The target is an ABM domain-containing protein from Comamonadaceae.

Target sequence: MRAVMVRYRVKPEMAAENERLVRAVYAELQAVKPAGLSYQTHKLADGVSFVHVAMYGDGVLESPLPGLTAFKAFTADIKARCDELPVTQELQPIGFFSSLS

Starting antibody Fv, numbered sequentially along each chain (H: marks heavy-chain residues, L: light-chain ones, and target residues have no prefix): VH: DVQLQESGPSLVKPSQTLSLTCSVTGDSISHNQWSWIRKFPGNRLEYMGFVSRSGNTEYNPSLKSRISITRDTSKNQYYLDLNSVTTEDTATYYCANFFLEYWGQGTLVTVSA VL: DIVLTQSPATLSVTPGNSVSLSCRASQSIKLVLHWYQQKSHESPRLLIKYAKTLESGIPSRFSGSGSGTDFTLSINSVETEDFGMYFCQQTYESPDTFGGGTKLEIK

Co-folded model of the target and the binder:
Amino acid sequence: MRAVMVRYRVKPEMAAENERLVRAVYAELQAVKPAGLSYQTHKLADGVSFVHVAMYGDGVLESPLPGLTAFKAFTADIKARCDELPVTQELQPIGFFSSLS
Amino acid sequence: DVQLQESGPSLVKPSQTLSLTCSVTGDSISHNQWSWIRKFPGNRLEYMGFVSRSGNTEYNPSLKSRISITRDTSKNQYYLDLNSVTTEDTATYYCANFFLEYWGQGTLVTVSA
Amino acid sequence: DIVLTQSPATLSVTPGNSVSLSCRASQSIKLVLHWYQQKSHESPRLLIKYAKTLESGIPSRFSGSGSGTDFTLSINSVETEDFGMYFCQQTYESPDTFGGGTKLEIK
């Protein structure tokens, strides 16, 4: 199992648009339900910084995210939306727990 | 509310370039991504492509060598150019946002000698 | 390309009756299918996203069902303003494609 974190900050006038694009990704994820993916996105308290965490199960060699039409829309001009460009960081998973229903 | 309106010639000769304008009101085109779609006689719809907020484009492969989608943020307009048209390009052309949630009224373009 | 086949091509109905319109995909598209209505001399109108999610402002008599390759748009108690063309669209795999449409007309 492997994990990746991406963090970026958008221009204030682009925050609503970035969030709309991310919500469209989650709508498509609910429709596709790709196997072996855990994915979450959080907006930080400053209202303009975003953190994405993806976890991939063993045997998932390539992320299913680029195959989503809504992800294409989200990534098409992400650098142009940002004041601080996306930084990708590989993570070592240590634990995972959820009892949200 | 956001509104879209197509404009351009209704008649284009074969081998010429079909050029259309989409005028957007109610929001800045720099806030969204924008698409072109066409409907042929007989009700077949075809997604043509889009332009992103930063000007990046992606086109239907069937049109890739002939299509160009551009924009002018100062006029709040985006454009379709389709090169080397034939009678098979006769269609009603629509502009819309990326997710096709709201559309223009459409404009019929006939390609005829 | 993914082909969407809509049937029937034309459906005649008396207002007040219920109808179902079919869309079949040439391969599985999971739930990534959308429905549009186009009335005469109007632009298309999005009704349903992701097979089942009704768009804001669309009457509750419209509903969608299905997954994989077989999808249905249902209209419970058809009203006179419902007559027109209905199209399905997939955005699961590029290029995006549309069905050929079903014409809903008054009997």
């Amino acid at each position: 199992m492997r994990a990746v974190m991406v963090r970026y900050r958008v221009k204030p006038e682009m925050a609503a648009e970035n969030e709309r694009l991310v919500r469209a990704v989650y709508a498509e994820l609910q429709a596709v339900k790709p196997a072996g993916l855990s994915y979450q996105t959080h907006k930080l308290a400053d209202g303009v910084s975003f953190v994405h965490v993806a976890m991939y199960g063993d045997g998932v060699l390539e992320s299913p995210l680029p195959g989503l039409t809504a992800f294409k829309a989200f990534t098409a001009d992400i650098k142009a939306r940002c004041d601080e460009l996306p930084v990708t960081q590989e993570l070592q998973p240590i634990g995972f727990f959820s009892s949200l229903s | 509310d956001v509104q879209l309106q197509e404009s351009g010639p209704s008649l284009v000769k074969p081998s010429q370039t079909l050029s259309l304008t989409c005028s957007v009101t109610g929001d800045s085109i720099s806030h969204n991504q924008w698409s072109w779609i066409r409907k042929f006689p007989g009700n077949r719809l075809e997604y043509m492509g889009f332009v992103s907020r930063s000007g990046n484009t992606e086109y239907n492969p069937s049109l890739k060598s002939r299509i160009s989608i551009t924009r002018d943020t100062s006029k709040n307009q985006y454009y379709l150019d389709l090169n080397s048209v034939t009678t098979e390009d006769t269609a009603t052309y629509y502009c819309a946002n990326f997710f096709l949630e709201y559309w223009g009224q459409g404009t019929l373009v006939t390609v005829s000698a | 390309d993914i082909v969407l086949t809509q049937s029937p091509a034309t459906l005649s109905v008396t207002p007040g009756n219920s109808v179902s319109l079919s869309c079949r995909a040439s391969q599985s598209i999971k739930l990534v299918l959308h429905w549009y209505q186009q009335k005469s001399h109007e632009s298309p109108r999005l009704l349903i996203k992701y097979a089942k999610t009704l768009e804001s402002g669309i009457p509750s008599r419209f509903s969608g069902s299905g997954s994989g390759t077989d999808f249905t748009l249902s209209i419970n108690s058809v009203e006179t303003e419902d007559f027109g063309m209905y199209f399905c669209q997939q955005t699961y795999e590029s290029p995006d494609t549309f069905g050929g449409g079903t014409k809903l007309e008054i009997k």

All structures and binding effects here come from computed models of the complex, and none is measured.

## Design 1: H:F99L

H:Phe99, in CDR-H3, rests against the target's Ala24 and Ala70. Would the H:F99L variant be preferred over the starting design, our first incumbent?

Prediction: No, the incumbent binds far better.

The model cannot place the variant on the target with confidence, so there are no new contacts to read. Alanines leave a helix surface open, and leucine may be too small to cover it as a broad ring does.

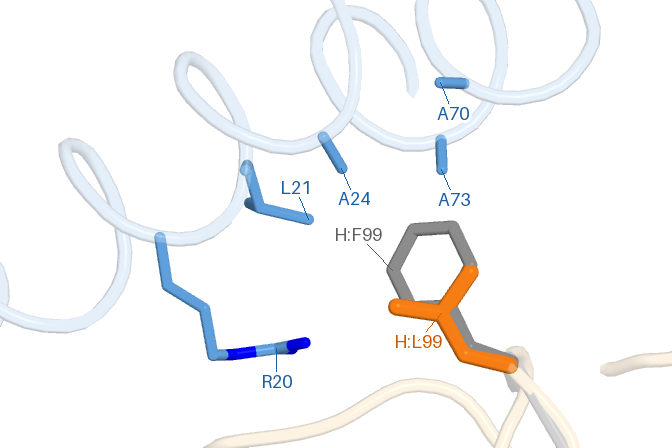
H:F99L near Ala24 and Ala70, with the old side chain in gray, the new one in orange and target residues in blue. These views use one predicted model apiece and draw its polar contacts as dashes; the text goes by what most predictions agree on, which may be fewer bonds.

## Design 2: H:N32D

H:Asn32, in CDR-H1, only grazes Glu17 and Arg20. Is H:N32D a gain-of-affinity edit?

Prediction: No, affinity is essentially unchanged.

The aspartate forms a salt bridge with Arg20 but also sits near the negative charge of Glu17. Attraction and repulsion may roughly cancel, and the incumbent stays.

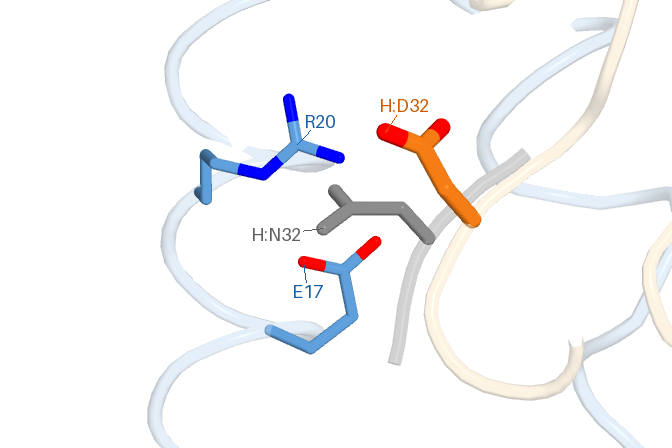
H:N32D beside Glu17 and Arg20.

## Design 3: H:H31R + H:S54R

H:His31, in CDR-H1, brushes Met14 and Glu17, while H:Ser54, in CDR-H2, has a backbone hydrogen bond to Asp77. Is H:H31R + H:S54R a gain or a loss for binding?

Prediction: Seemingly a large loss.

No reliable complex emerges. Putting arginines near acidic residues looks attractive on paper, but their long side chains need room and are costly to strip of water. Either edit, or both, could be responsible.

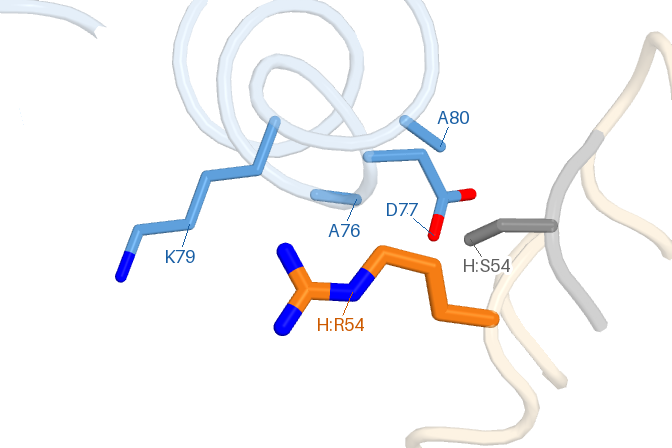
H:S54R with Ala76, Asp77, Lys79 and Ala80.

## Design 4: L:L31A

L:Leu31, in CDR-L1, lies against the target's Ala31, and their backbones share a hydrogen bond. Does L:L31A leave affinity where it is?

Prediction: No, affinity actually increases.

The alanine keeps both the backbone bond and the contact with the target's Ala31, while neighboring L:Lys30 loses its hydrogen bond to the Val32 backbone. These contacts do not explain the gain, though a smaller side chain may fit more comfortably where the backbones come so close. This design becomes the incumbent.

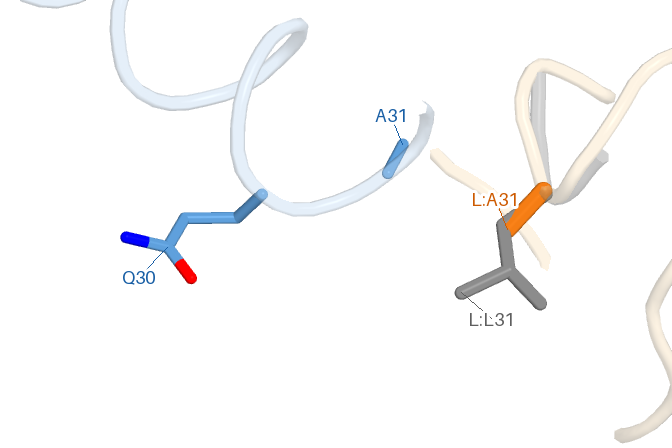
L:L31A next to the target's Gln30 and Ala31.

## Design 5: H:Q33L

H:Gln33, in CDR-H1, touches Ala73 and donates a hydrogen bond to its backbone. Does H:Q33L make the antibody bind better?

Prediction: Yes, binding goes up.

Leucine gives up the hydrogen bond but stays against Ala73, and H:Phe50 and H:Glu58 pick up packing contacts with Lys72. A helical backbone usually satisfies its own hydrogen bonds, so the glutamine's may be worth less than a nonpolar cover for the alanine. The incumbent now carries L:L31A + H:Q33L.

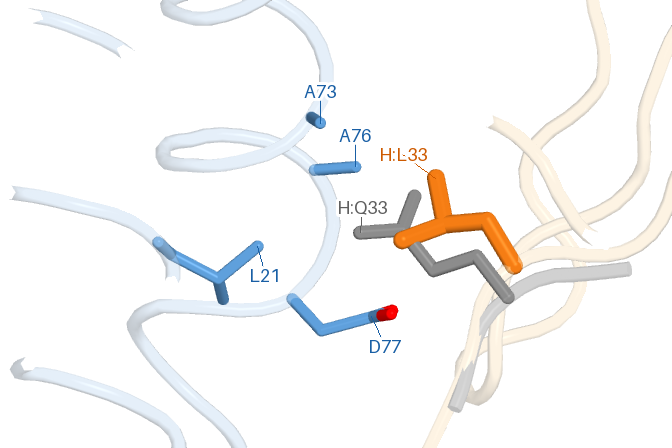
H:Q33L among Leu21, Ala73, Ala76 and Asp77.

## Design 6: L:Y50W

L:Tyr50, in CDR-L2, spans the target's Ala27, Glu28 and Ala31. Good or bad for binding: L:Y50W?

Prediction: Bad, by a wide margin.

Tryptophan still meets Ala27 and Glu28 but no longer reaches the target's Ala31. Its wider, fused ring probably cannot lie along the helix as tyrosine does, so extra aromatic surface does not bring a better fit. The tyrosine stays.

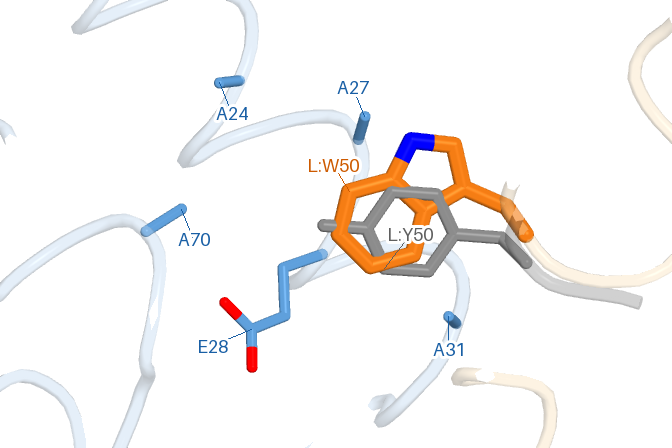
L:Y50W with the target's Ala24, Ala27, Glu28, Ala31 and Ala70.

## Design 7: H:F50E

H:Phe50, in CDR-H2, leans on Lys72. Would the H:F50E variant be preferred over the incumbent?

Prediction: No, the incumbent binds better.

The glutamate makes a salt bridge with Lys72, and H:His31, H:Leu33 and H:Phe98 gain contacts. However, H:Asn56 loses its hydrogen bond to the Ala76 backbone, and H:Glu58 stops packing against Lys72. That lysine already has an acidic partner in H:Glu58, so another may add too little to pay for the lost ring.

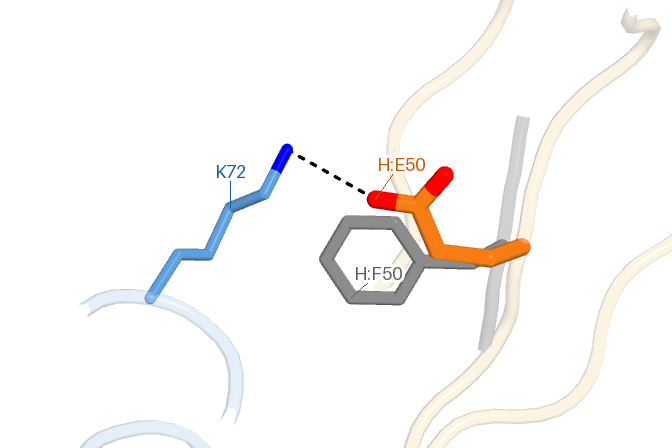
H:F50E beside Lys72.

## Design 8: H:F99K

In the incumbent, H:Phe99 covers Ala24, Ala70 and Ala73. Is H:F99K a gain-of-affinity edit?

Prediction: No, it reduces affinity sharply.

As with leucine, the model finds no trustworthy binding mode. Lysine would bring a charge onto a nonpolar patch, but since uncharged leucine also fares badly, the likelier common cause is the loss of the ring's size and flat shape.

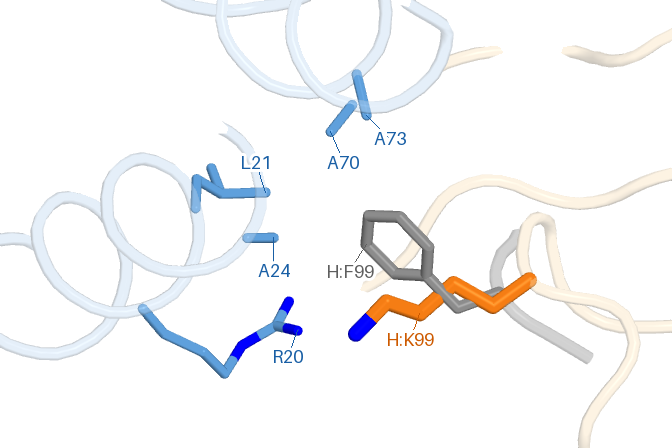
H:F99K with Arg20, Leu21, Ala24, Ala70 and Ala73.

## Design 9: H:F98L + L:T91S

H:Phe98, in CDR-H3, sits against Thr69 and Ala73. L:Thr91, in CDR-L3, also touches Thr69 and makes a backbone hydrogen bond to it. Does H:F98L + L:T91S come out as a gain or a loss?

Prediction: Apparently a heavy loss.

The leucine keeps only Ala73, and the serine keeps only the hydrogen bond, so neither side chain covers Thr69. Packing also disappears around Lys72 and between H:Phe99 and Ala73, although H:His31 gains a backbone hydrogen bond to Arg20. Uncovering Thr69 plausibly loosens the middle of the interface, but the cost cannot be split between the edits.

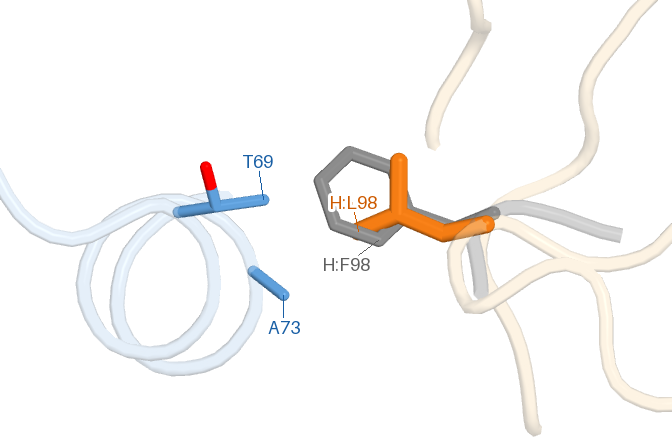
H:F98L near Thr69 and Ala73.

## Design 10: H:S54K + L:T91Q

H:Ser54 now hydrogen-bonds to Asp77 through both backbone and side chain, and L:Thr91 holds Thr69 as before. Does H:S54K + L:T91Q leave affinity intact?

Prediction: No, affinity drops steeply.

Both backbone bonds survive. The lysine lies along Asp77 and Ala80, but it forms no salt bridge to replace the serine's side-chain bond. The glutamine loses the threonine's packing against Thr69, and H:Phe50 and H:Glu58 lose theirs against Lys72. Short side chains may suit both spots better, though neither edit is tested alone.

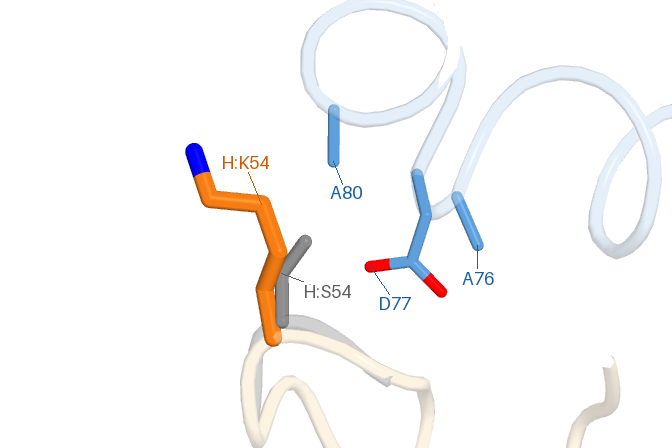
H:S54K with Ala76, Asp77 and Ala80.

## Design 11: L:K30L + L:Y50D

L:Lys30, in CDR-L1, touches Val32, and L:Tyr50 lies across the target's Ala27, Glu28 and Ala31. Does L:K30L + L:Y50D improve binding?

Prediction: No, the variant binds worse.

The leucine keeps the Val32 contact, while the aspartate meets Val32 and the like-charged Glu28. The antibody shifts on the target, gaining some contacts but losing those of H:Asn32 with Arg20, H:Leu33 with Ala73 and H:Phe50 with Lys72. Charge repulsion and the missing ring are plausible causes, although L:K30L may contribute too.

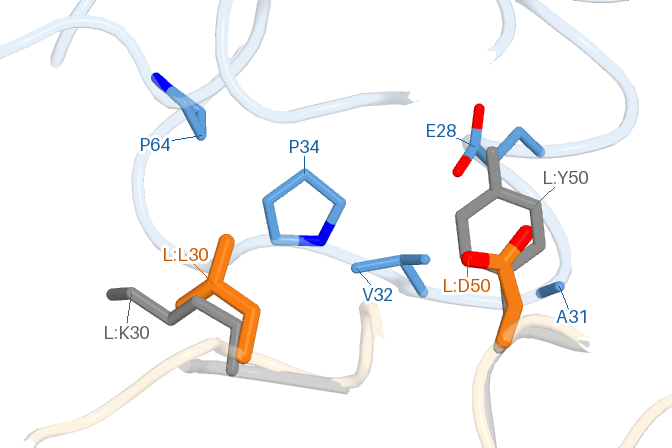
L:K30L + L:Y50D near the target's Glu28, Ala31 and Val32, with the old binder laid onto the new pose.

## Design 12: H:H31F + H:N32D

In the incumbent, H:His31 makes only glancing contact with Glu17 and Arg20, and H:Asn32 hydrogen-bonds to Arg20. Good or bad for binding: H:H31F + H:N32D?

Prediction: Good.

The phenylalanine settles against Met14 and Glu17, and the aspartate turns the Arg20 hydrogen bond into a salt bridge. H:Phe50 lets go of Lys72, and H:Arg53 loses its packing against Asp77 but also moves away from the like-charged Lys11.

A nonpolar ring should suit methionine and the carbon stem of glutamate. H:N32D alone is neutral in the starting design, which hints that the ring matters, but the background has changed and the edits may cooperate. Both join the incumbent.

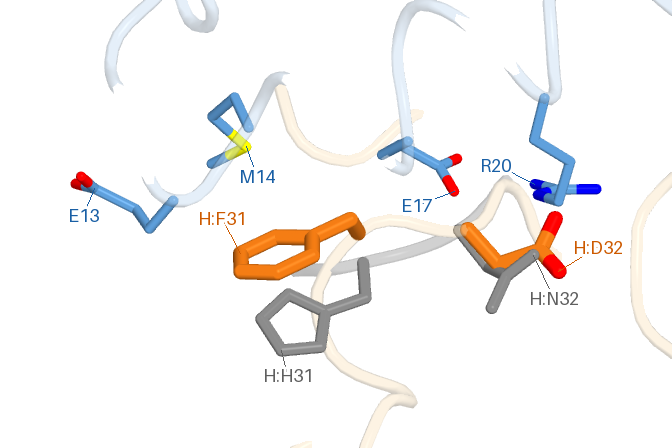
H:H31F + H:N32D with Glu13, Met14, Glu17 and Arg20.

## Design 13: H:F31Y + H:F98Y

H:Phe31 rests against Met14 and Glu17, and H:Phe98 against Thr69 and Ala73. Would the H:F31Y + H:F98Y variant be preferred over the incumbent?

Prediction: No, the incumbent has the stronger binding.

Each edit adds just a hydroxyl. H:Tyr98 keeps its contacts and gains a hydrogen bond to the Thr69 backbone, while H:Tyr31 leaves Met14 and only skims Glu17. The lost packing may outweigh the new bond, though this pair cannot show which edit is costly.

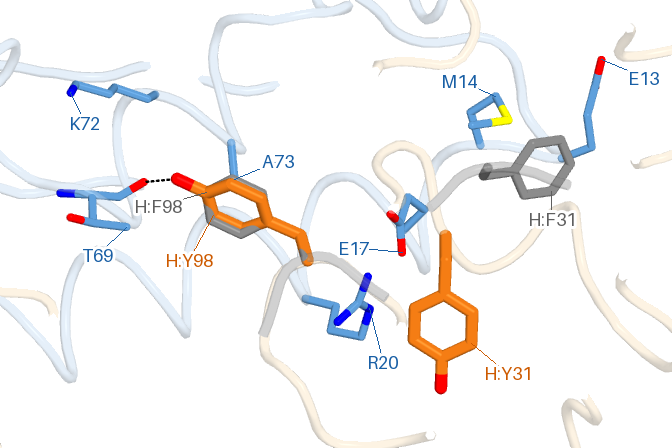
H:F31Y + H:F98Y with Met14, Glu17, Thr69 and Ala73.

## Design 14: H:L33E

H:Leu33 sits against Ala73. Is H:L33E a gain-of-affinity edit?

Prediction: No, it greatly reduces affinity.

The glutamate loses Ala73 and puts a negative charge near Asp77. H:Phe99 gains Leu21, but H:Phe31 comes off Glu17. Leucine leads both glutamine and glutamate here, which suggests a preference for a nonpolar side chain, with repulsion from Asp77 a further penalty for an acid.

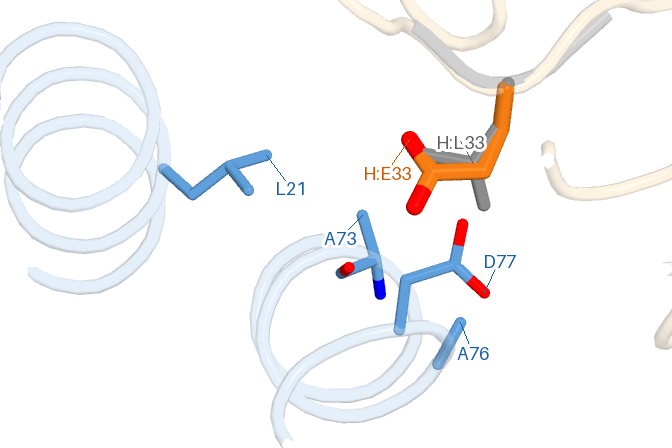
H:L33E among Leu21, Ala73, Ala76 and Asp77.

## Design 15: H:L33M + H:S54K

H:Leu33 covers Ala73, and H:Ser54 holds Asp77 by backbone and side chain. Is H:L33M + H:S54K a gain or a loss?

Prediction: Seemingly a large loss.

Methionine reaches Ala73 and Ala76, and H:Arg53 gains salt bridges with Glu17 and Asp77. However, the lysine again gives up the serine's side-chain bond. Also gone are the contacts of H:Phe31 with Glu17, H:Asn56 with the Ala76 backbone and L:Thr91's side chain with Thr69. Every design with a long basic residue at heavy position 54 fares much worse, which casts suspicion on it, but each also carries another edit.

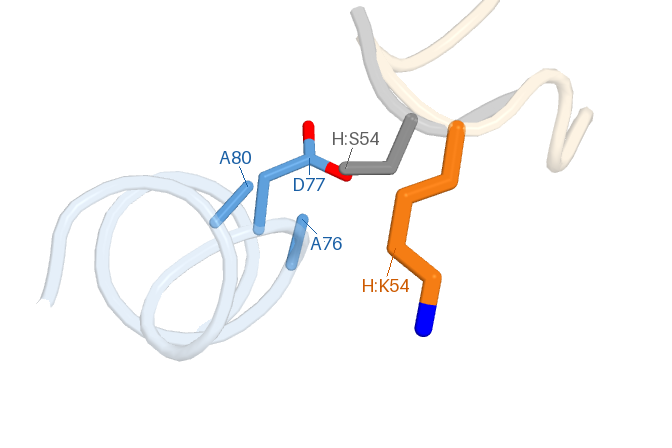
H:S54K beside Ala76, Asp77 and Ala80.

## The overall best

Design 12 finishes on top, carrying H:H31F + H:N32D + H:Q33L + L:L31A. Its interface is modelled with confidence, and it is predicted to bind far better than the starting design.

Final sequence: VH: DVQLQESGPSLVKPSQTLSLTCSVTGDSISFDLWSWIRKFPGNRLEYMGFVSRSGNTEYNPSLKSRISITRDTSKNQYYLDLNSVTTEDTATYYCANFFLEYWGQGTLVTVSA VL: DIVLTQSPATLSVTPGNSVSLSCRASQSIKAVLHWYQQKSHESPRLLIKYAKTLESGIPSRFSGSGSGTDFTLSINSVETEDFGMYFCQQTYESPDTFGGGTKLEIK

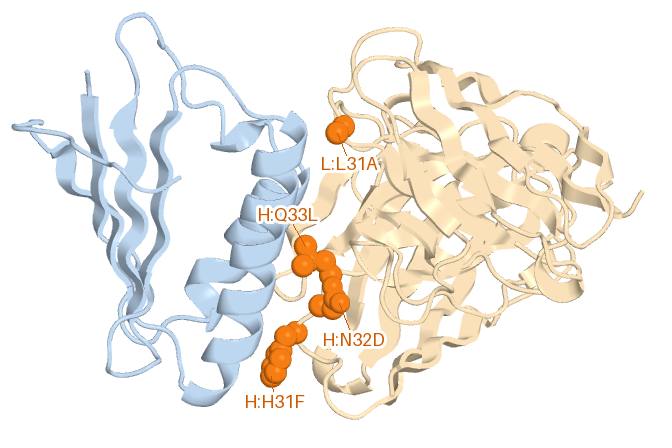
The final complex, with the target in pale blue, the binder in pale orange and side chains that differ from the start as orange spheres.

## What this target wants

The predictions favor close-fitting nonpolar side chains over the target's alanine-rich helices. The clearest cases are H:Phe99 on Ala24, Ala70 and Ala73, H:Leu33 on Ala73, and L:Tyr50 along Ala27, Glu28 and Ala31. Alanine is favored over leucine at light position 31, where the backbones meet.

Paired edits give less certain support to H:Phe98 and L:Thr91 around Thr69, H:Phe31 on Met14 and Glu17, H:Asp32 opposite Arg20, and the short hydroxyl side chain of H:Ser54 at Asp77. The best model also keeps H:Glu58 paired with Lys72 and H:Asn56 bonded to the Ala76 backbone.

The predictions argue against replacing H:Phe99 with leucine or lysine, enlarging L:Tyr50 to tryptophan, or putting glutamate at heavy positions 33 or 50. More tentatively, they discourage an acid near Glu28 and long basic residues at heavy position 54. On this surface, they favor keeping a snug fit over trading it for a new salt bridge.